We begin with a nanobody of 125 residues, modelled against a bacterial antitoxin of the YwqK toxin-antitoxin family.

The target sequence: MNEELVVDGERVDRYANGTVKAVGHVRDGQLDGAWRWYRIDGSLMRTGQFDLGVQVGQWQTFDRTGRLVKTTTFKPRPVA

The starting design: QVQLVESGGGSVQAGGSLRLSCAASGYTDSIDVVGWFRQAPGKEREGVAALLTFAGVTYYADSVKGRFTVSLDNAKNTVYLQMNSLKPEDTALYYCAAQDEMVNQYLDPDGYAYWGQGTQVTVSA

Predicted structure:
Amino acid sequence: MNEELVVDGERVDRYANGTVKAVGHVRDGQLDGAWRWYRIDGSLMRTGQFDLGVQVGQWQTFDRTGRLVKTTTFKPRPVA
Amino acid sequence: QVQLVESGGGSVQAGGSLRLSCAASGYTDSIDVVGWFRQAPGKEREGVAALLTFAGVTYYADSVKGRFTVSLDNAKNTVYLQMNSLKPEDTALYYCAAQDEMVNQYLDPDGYAYWGQGTQVTVSA
Repeated sequence: MNEELVVDGERVDRYANGTVKAVGHVRDGQLDGAWRWYRIDGSLMRTGQFDLGVQVGQWQTFDRTGRLVKTTTFKPRPVA
Repeated sequence: QVQLVESGGGSVQAGGSLRLSCAASGYTDSIDVVGWFRQAPGKEREGVAALLTFAGVTYYADSVKGRFTVSLDNAKNTVYLQMNSLKPEDTALYYCAAQDEMVNQYLDPDGYAYWGQGTQVTVSA
């Protein structure tokens, strides 16, 4: 059984109580494009984007009041 | 400051299974990625598996795909490496590592700030 069979397209993950945990897109079985994460209380936790499973670009983390508390920008990979 | 302690290593025959544990303590709320690495005698340390803690996304070296599974138990602050269908080539000292900022070279040991002391896995033919 391959538990990694994920339908491409929009995906919504939810906490056990039904509130949204994560929203984004899947392509080729991998997280791709813009994604958002929420806490169980509904507050936005984090935004960012993937390039086929790899975090890229600017990522932002927010506190429970909606204030931006951390920004991470991914460094270029070393050229071999 | 984050402290990591591996356990679960041992000796097994080829085809067997082991589960390694990596217990984290200290400022663990900021850990964004955990990785498993291994080093066999005379070889360089290599990435085995990694997990983005917040997203549940996993990464595996080609040599272990389908045989090894990484998972997280948030309640225990513990990451596991389930190793199935073990081969003699899997014999190595296994380390867990963590980083408290996001990285995107998940199997590169240079991207990790915190390291455990390692647990030995020996697979006999």

Every structure and outcome here is computed rather than measured, so real binding may differ. Residues are numbered sequentially along each chain, not by an antibody scheme.

The binder sits against strands and loops of the target, using all three of its binding loops, the CDRs. From CDR1, Asp32 forms a salt bridge with target Arg46. CDR2 lies across target Leu31, Trp37, Phe50 and their neighbours, while CDR3 reaches target Gln55, Trp59, Lys70 and Phe74, among others. In each round, a script makes an edit to the best design so far, which we call the template.

## Round 1: Asn104

The edit is tryptophan in place of Asn104, a CDR3 residue that touches target Val54 and Phe74 and hydrogen-bonds to the backbone of target Gln55. In simulations of the complex, this variant is predicted to bind far less favorably than the template. It has no reliable placement on the target, probably because the bulky ring cannot reproduce the small amide's backbone bond. We keep asparagine.

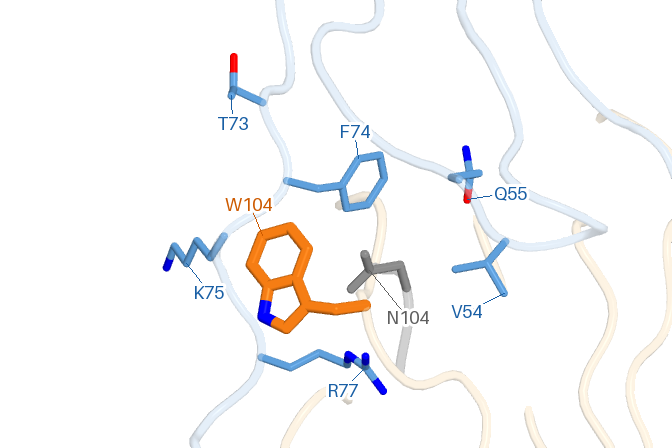
Tryptophan (orange) in place of Asn104 (gray), laid onto the earlier pose, with target residues including Val54, Gln55 and Phe74 in blue. Dashes in these pictures mark polar contacts in a single prediction; a bond that most other predictions lack is treated as absent in the text.

## Round 2: Phe54

Now take leucine in place of Phe54, whose ring rests against target Trp37, Arg46 and Trp59. Following this edit, the complex shows severely impaired predicted binding. No convincing arrangement emerges, which suggests that a smaller, branched side chain cannot cover these flat groups as a ring does. Phenylalanine stays.

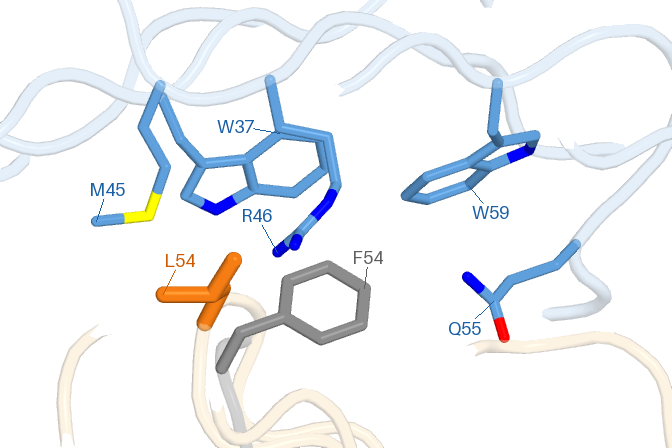
Leucine in place of Phe54, with target Trp37, Arg46 and Trp59.

## Round 3: Leu52

Nearby in CDR2 comes tyrosine in place of Leu52, which lies against target Phe50 and Gln55. Predicted binding, given this edit, drops sharply. The binder's position becomes uncertain, perhaps because the longer, rigid ring does not fit leucine's space. The template is unchanged.

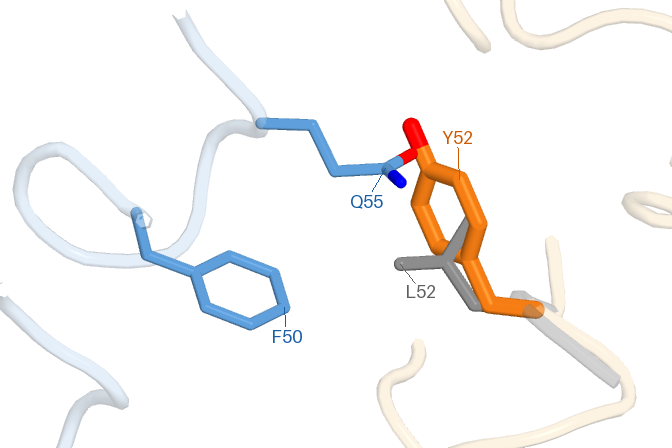
Tyrosine in place of Leu52, laid onto the earlier pose beside target Phe50 and Gln55.

## Round 4: Tyr106

Next is aspartate in place of Tyr106, which touches target Val54 and hydrogen-bonds with target Gln55, including its backbone. With this edit, the modelled association seems to deteriorate. There is no dependable structure to inspect, but aspartate is plausibly too short to reach tyrosine's partners. We retain tyrosine.

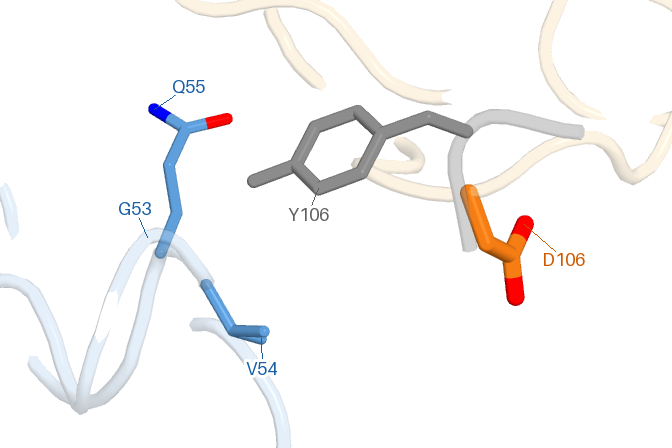
Aspartate in place of Tyr106, with target Gly53, Val54 and Gln55.

## Round 5: Ala55

Consider glutamine in place of Ala55, whose methyl group sits on target Trp37. Here the edit greatly lowers predicted binding. The complex cannot be placed with confidence, and a likely reading is that a long polar side chain crowds a close, nonpolar contact. Alanine stays.

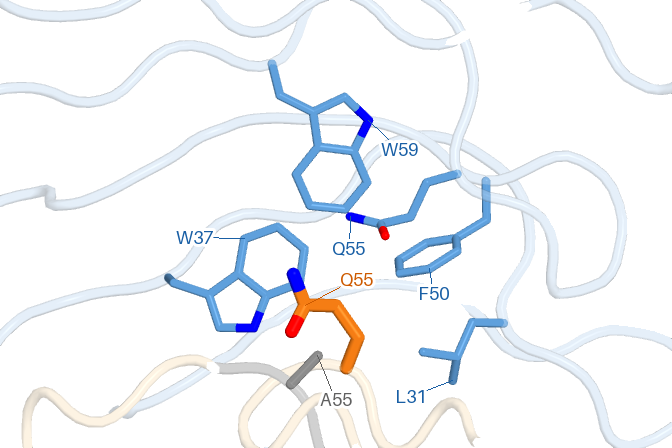
Glutamine in place of Ala55, with target Leu31, Trp37 and Phe50.

## Round 6: Phe54

This round puts serine in place of Phe54, the ring that meets target Trp37, Arg46 and Trp59. In simulations, the serine variant is predicted to bind far less favorably than the template. It finds no trustworthy pose, presumably because a small hydroxyl side chain leaves most of that surface uncovered. The edit is set aside.

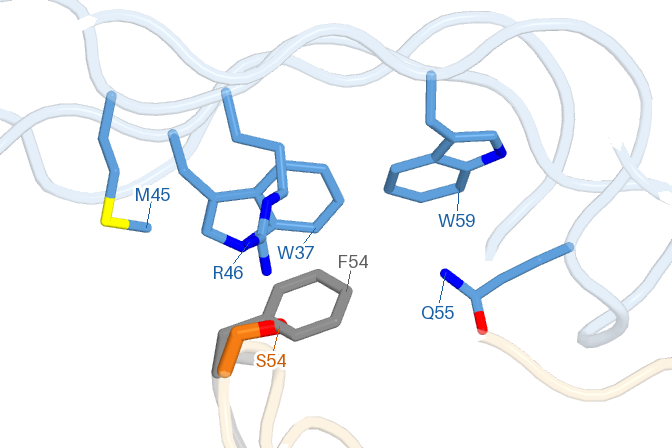
Serine in place of Phe54, laid onto the earlier pose beside target Trp37, Arg46 and Trp59.

## Round 7: Val57

We turn to glutamate in place of Val57, a CDR2 residue touching target Leu31. Following this edit, the complex shows impaired binding in the prediction. Glutamate still touches that leucine, so the cost may lie in holding a charge against a nonpolar neighbour. We keep valine.

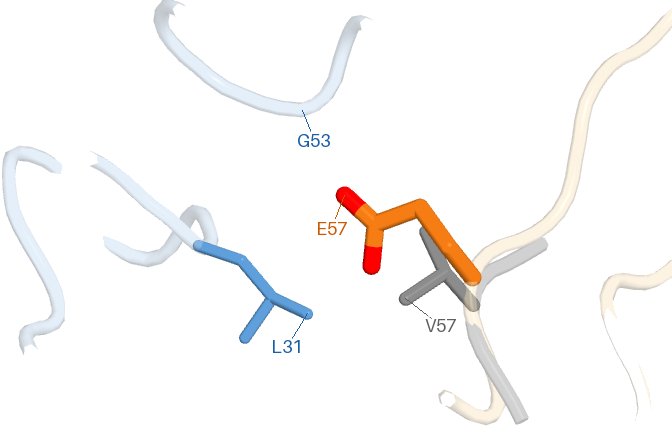
Glutamate in place of Val57, with target Leu31 and Gly53.

## Round 8: Met102

In CDR3 we have leucine in place of Met102, which nestles among target Arg46, Trp59, Thr72 and Phe74. Predicted binding, given this edit, rises. Leucine touches the same residues, so the contacts alone do not explain the gain. It may fit more snugly, or give up less freedom on binding than flexible methionine does. Leu102 is carried forward in the new template.

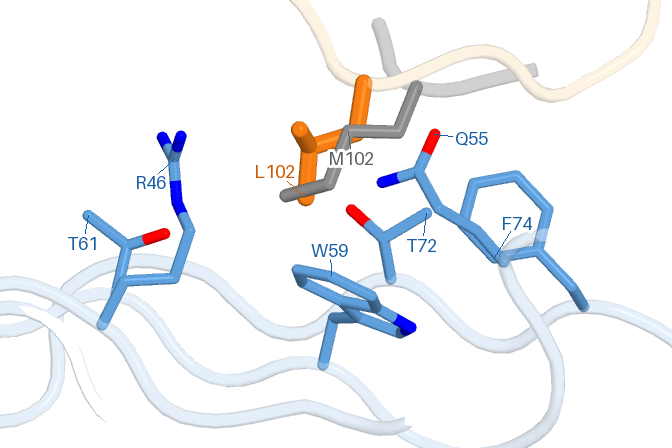
Leucine in place of Met102, with target Arg46, Trp59, Thr72 and Phe74.

## Round 9: Val57

Now comes methionine in place of Val57, the neighbour of target Leu31. With this edit, the computed association seems to deteriorate. Methionine keeps that contact and also reaches target Phe50 and Gly53, but binder Tyr106 loses its hydrogen bond to the backbone of target Gln55. The extra bulk may nudge the binder enough to disturb another loop. Valine remains.

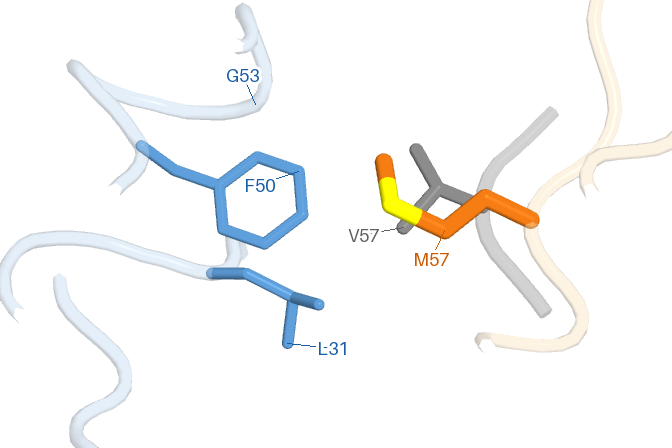
Methionine in place of Val57, with target Leu31, Phe50 and Gly53.

## Round 10: Val103

The edit is tryptophan in place of Val103, which only grazes target Gln55 and Phe74. Here the change lowers predicted binding. Tryptophan merely brushes target Phe74. Binder Phe54 gains contact with target Met45, but binder Asn104 and Tyr106 lose their bonds to the backbone of target Gln55. The large ring probably displaces CDR3 for little return, and valine stays.

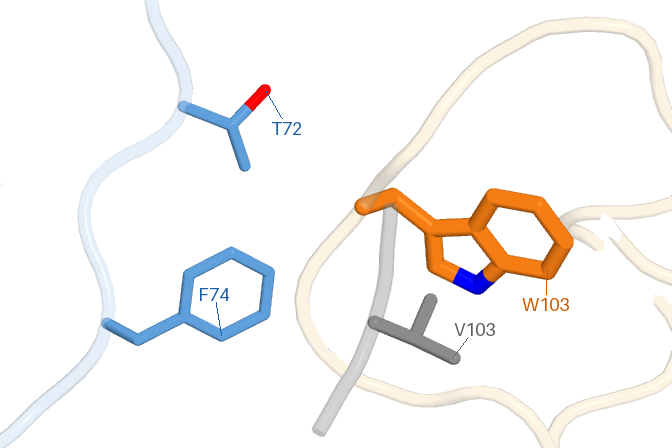
Tryptophan in place of Val103, with target Thr72 and Phe74.

## Round 11: Asn104

Take proline in place of Asn104, which in this template bonds to the backbone of target Gln55 and leans on target Phe74. The proline variant is predicted to bind less favorably than the template. Proline cannot donate a hydrogen bond, and it only skims target Phe74.

Binder Leu52 also leaves target Phe50, and binder Tyr59 and Tyr106 lose their bonds to the target backbone. New contacts link binder Phe54, Tyr59 and Glu101 to target Met45, Gln55 and Lys70 respectively, but apparently do not compensate. We keep asparagine.

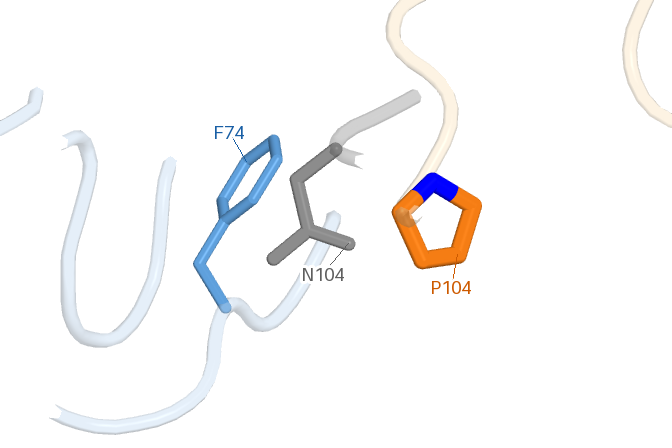
Proline in place of Asn104 near target Phe74, with the old binder laid onto the new pose.

## Round 12: Ala55

Next is proline in place of Ala55, the small CDR2 residue against target Trp37. Following this edit, the modelled complex shows greatly impaired binding. No reliable pose is found. Proline adds bulk and restricts the backbone, either of which could spoil a close fit. The template stands.

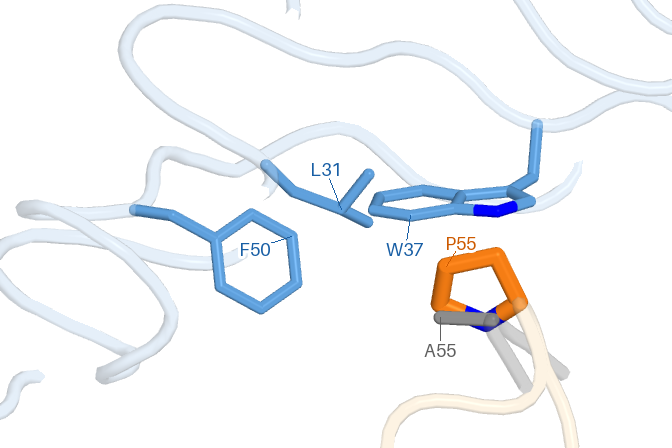
Proline in place of Ala55, laid onto the earlier pose beside target Leu31, Trp37 and Phe50.

## Round 13: Val103

Consider aspartate in place of Val103, with its light touch on target Gln55 and Phe74. Computed binding, given this edit, drops. Aspartate hardly meets target Phe74. Although binder Phe54 picks up target Met45, binder Leu52 loses target Phe50 and Gln55, and binder Tyr59 loses its bond to the backbone of target Gly53. Valine, which we keep, may matter more for seating the loops than for direct contact.

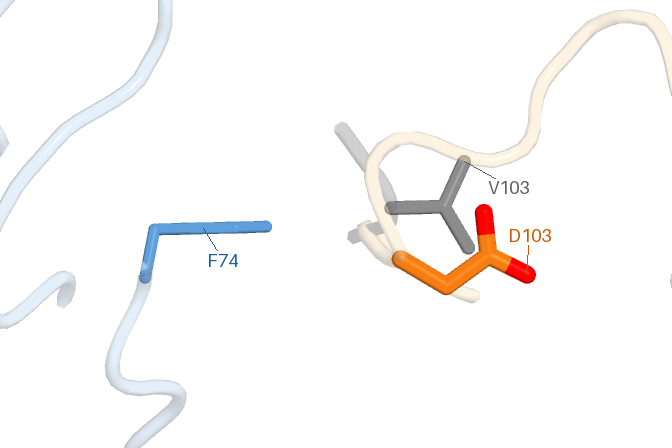
Aspartate in place of Val103, with target Phe74.

## Round 14: Ala55

This round puts tyrosine in place of Ala55, beside the ring of target Trp37. With this edit, the predicted association seems to deteriorate badly. The binder has no clear position on the target. Glutamine, proline and tyrosine differ in chemistry but are all larger than alanine, so limited room is the simplest inference. Alanine remains.

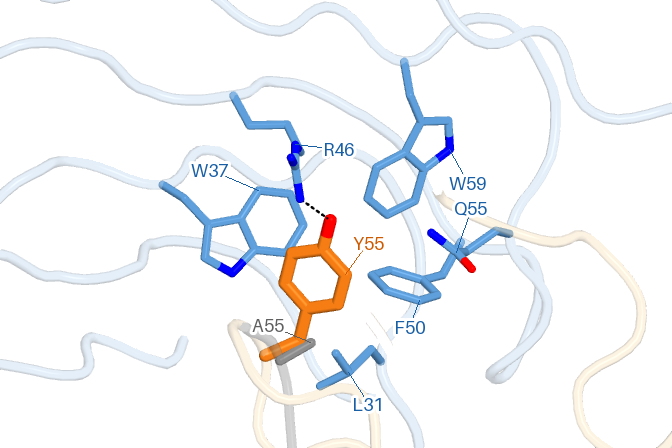
Tyrosine in place of Ala55, with target Leu31, Trp37 and Phe50.

## Round 15: Asp32

We move to CDR1, with leucine in place of Asp32, the salt-bridge partner of target Arg46. Here the edit sharply lowers predicted binding. Leucine lies against target Trp37 and Arg46, and the pose shifts. Binder Phe54 leaves target Arg46 and gains target Ala22, Leu31 and Trp35, while binder Leu52 loses target Phe50 and Gln55. The charge pair probably helps hold the interface in register, and the edit is discarded.

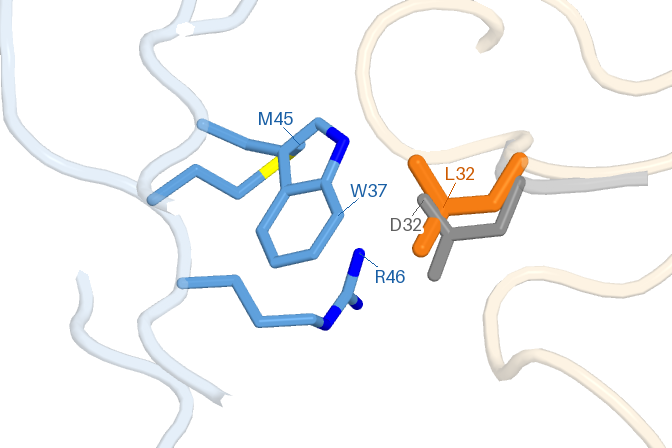
Leucine in place of Asp32 near target Trp37, Met45 and Arg46, with the old binder laid onto the new pose.

## Round 16: Asp32

Now take glutamate in place of Asp32, which pairs with the positive charge of target Arg46. In simulations, the glutamate variant is predicted to bind more favorably than the template. The salt bridge persists, and binder Glu101 forms another with target Lys70. The longer side chain may preserve the pairing while giving CDR3 room to settle. Glu32 joins Leu102 in the template.

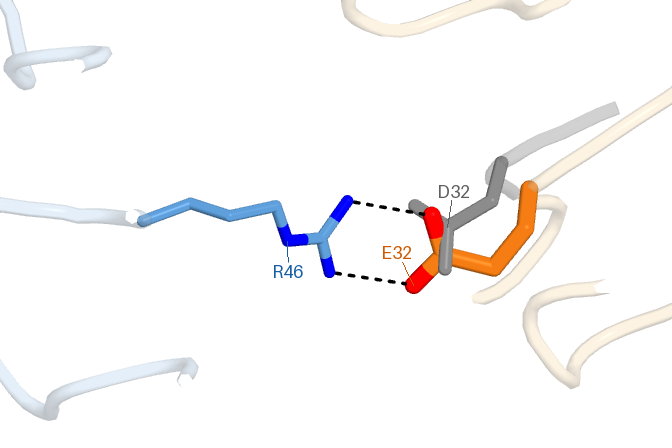
Glutamate in place of Asp32, with target Arg46.

## Round 17: Tyr106

The edit is phenylalanine in place of Tyr106, which hydrogen-bonds to target Gln55, backbone included. Following this edit, the complex shows severely impaired predicted binding. The ring now only grazes that glutamine, though binder Phe54 gains target Met45. Since the edit removes just a hydroxyl, that group's hydrogen bonding is very likely what matters. Tyrosine stays.

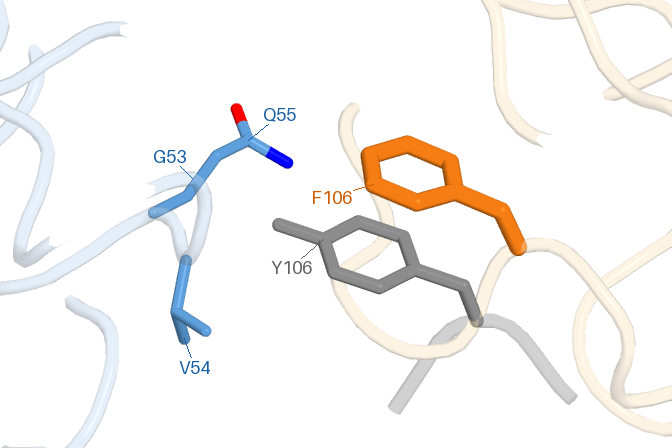
Phenylalanine in place of Tyr106, with target Gly53, Val54 and Gln55.

## Round 18: Tyr106

Next is histidine in place of Tyr106, the same hydrogen-bonding partner of target Gln55. Predicted binding, given this edit, drops. Histidine still bonds to that glutamine, and binder Asn104 gains packing against it, but position 106 no longer bonds to the target backbone. A shorter polar ring appears to do only part of tyrosine's job, so the template is unchanged.

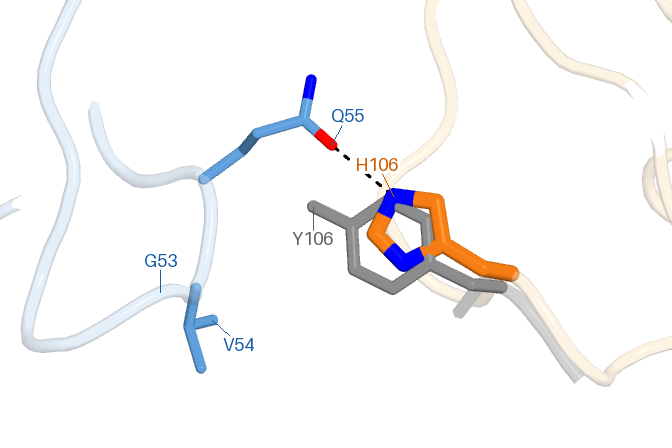
Histidine in place of Tyr106, with target Gly53, Val54 and Gln55.

## Round 19: Phe54

Consider histidine in place of Phe54, which sits among target Trp37, Arg46 and Trp59. With this edit, the modelled association seems to deteriorate greatly. No dependable pose emerges. Taken with leucine and serine, this suggests that the site needs a ring that is both large and nonpolar. We keep phenylalanine.

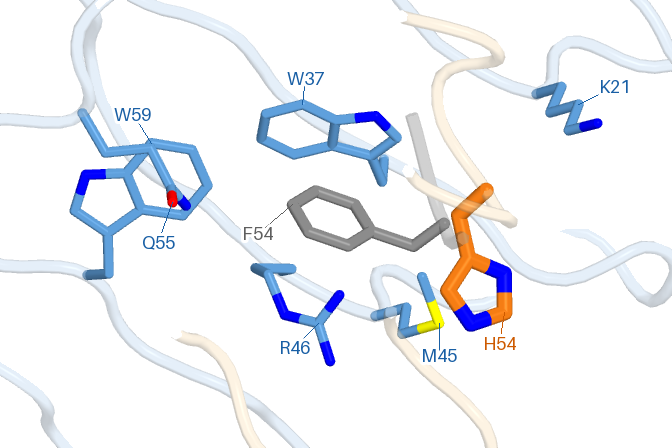
Histidine in place of Phe54, with target Trp37, Arg46 and Trp59.

## The resulting design

The best design overall carries glutamate in place of Asp32 and leucine in place of Met102. It is predicted to bind far better than the starting design, with moderate confidence in the modelled interface.

Its sequence: QVQLVESGGGSVQAGGSLRLSCAASGYTDSIEVVGWFRQAPGKEREGVAALLTFAGVTYYADSVKGRFTVSLDNAKNTVYLQMNSLKPEDTALYYCAAQDELVNQYLDPDGYAYWGQGTQVTVSA

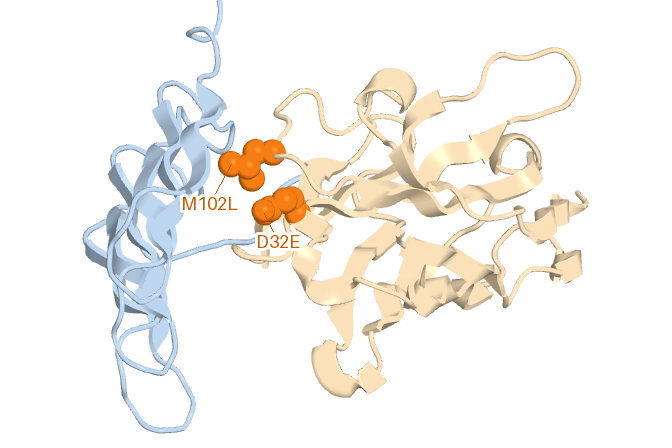
The whole final complex, with the target pale blue, the binder pale orange, and the binder's Glu32 and Leu102 side chains as orange spheres.

So what does this target want from a binder? The predictions favor closely fitted nonpolar side chains over target Trp37, Arg46, Trp59 and Phe74: phenylalanine at binder position 54, leucine at 102, and a small alanine at 55. Beside these, they favor the binder's modestly sized Leu52 and Val57, against target Phe50 and Leu31 respectively.

They also favor polar groups with enough reach. Binder position 32 calls for an acid facing target Arg46, with glutamate ahead of aspartate, and the best design also pairs binder Glu101 with target Lys70. The target loop from Gly53 to Gln55 is met by hydrogen bonds from binder Tyr59, which is never edited here, and from the amide of Asn104 and the hydroxyl of Tyr106.

The predictions argue against adding bulk at binder positions 52, 55, 57, 103 and 104, putting an acid at 57 or 103, shrinking the side chain at 54, or removing the charge at 32. Above all, they favor keeping the hydrogen bonds to the target backbone, since new contacts elsewhere repeatedly fail to make up for losing them.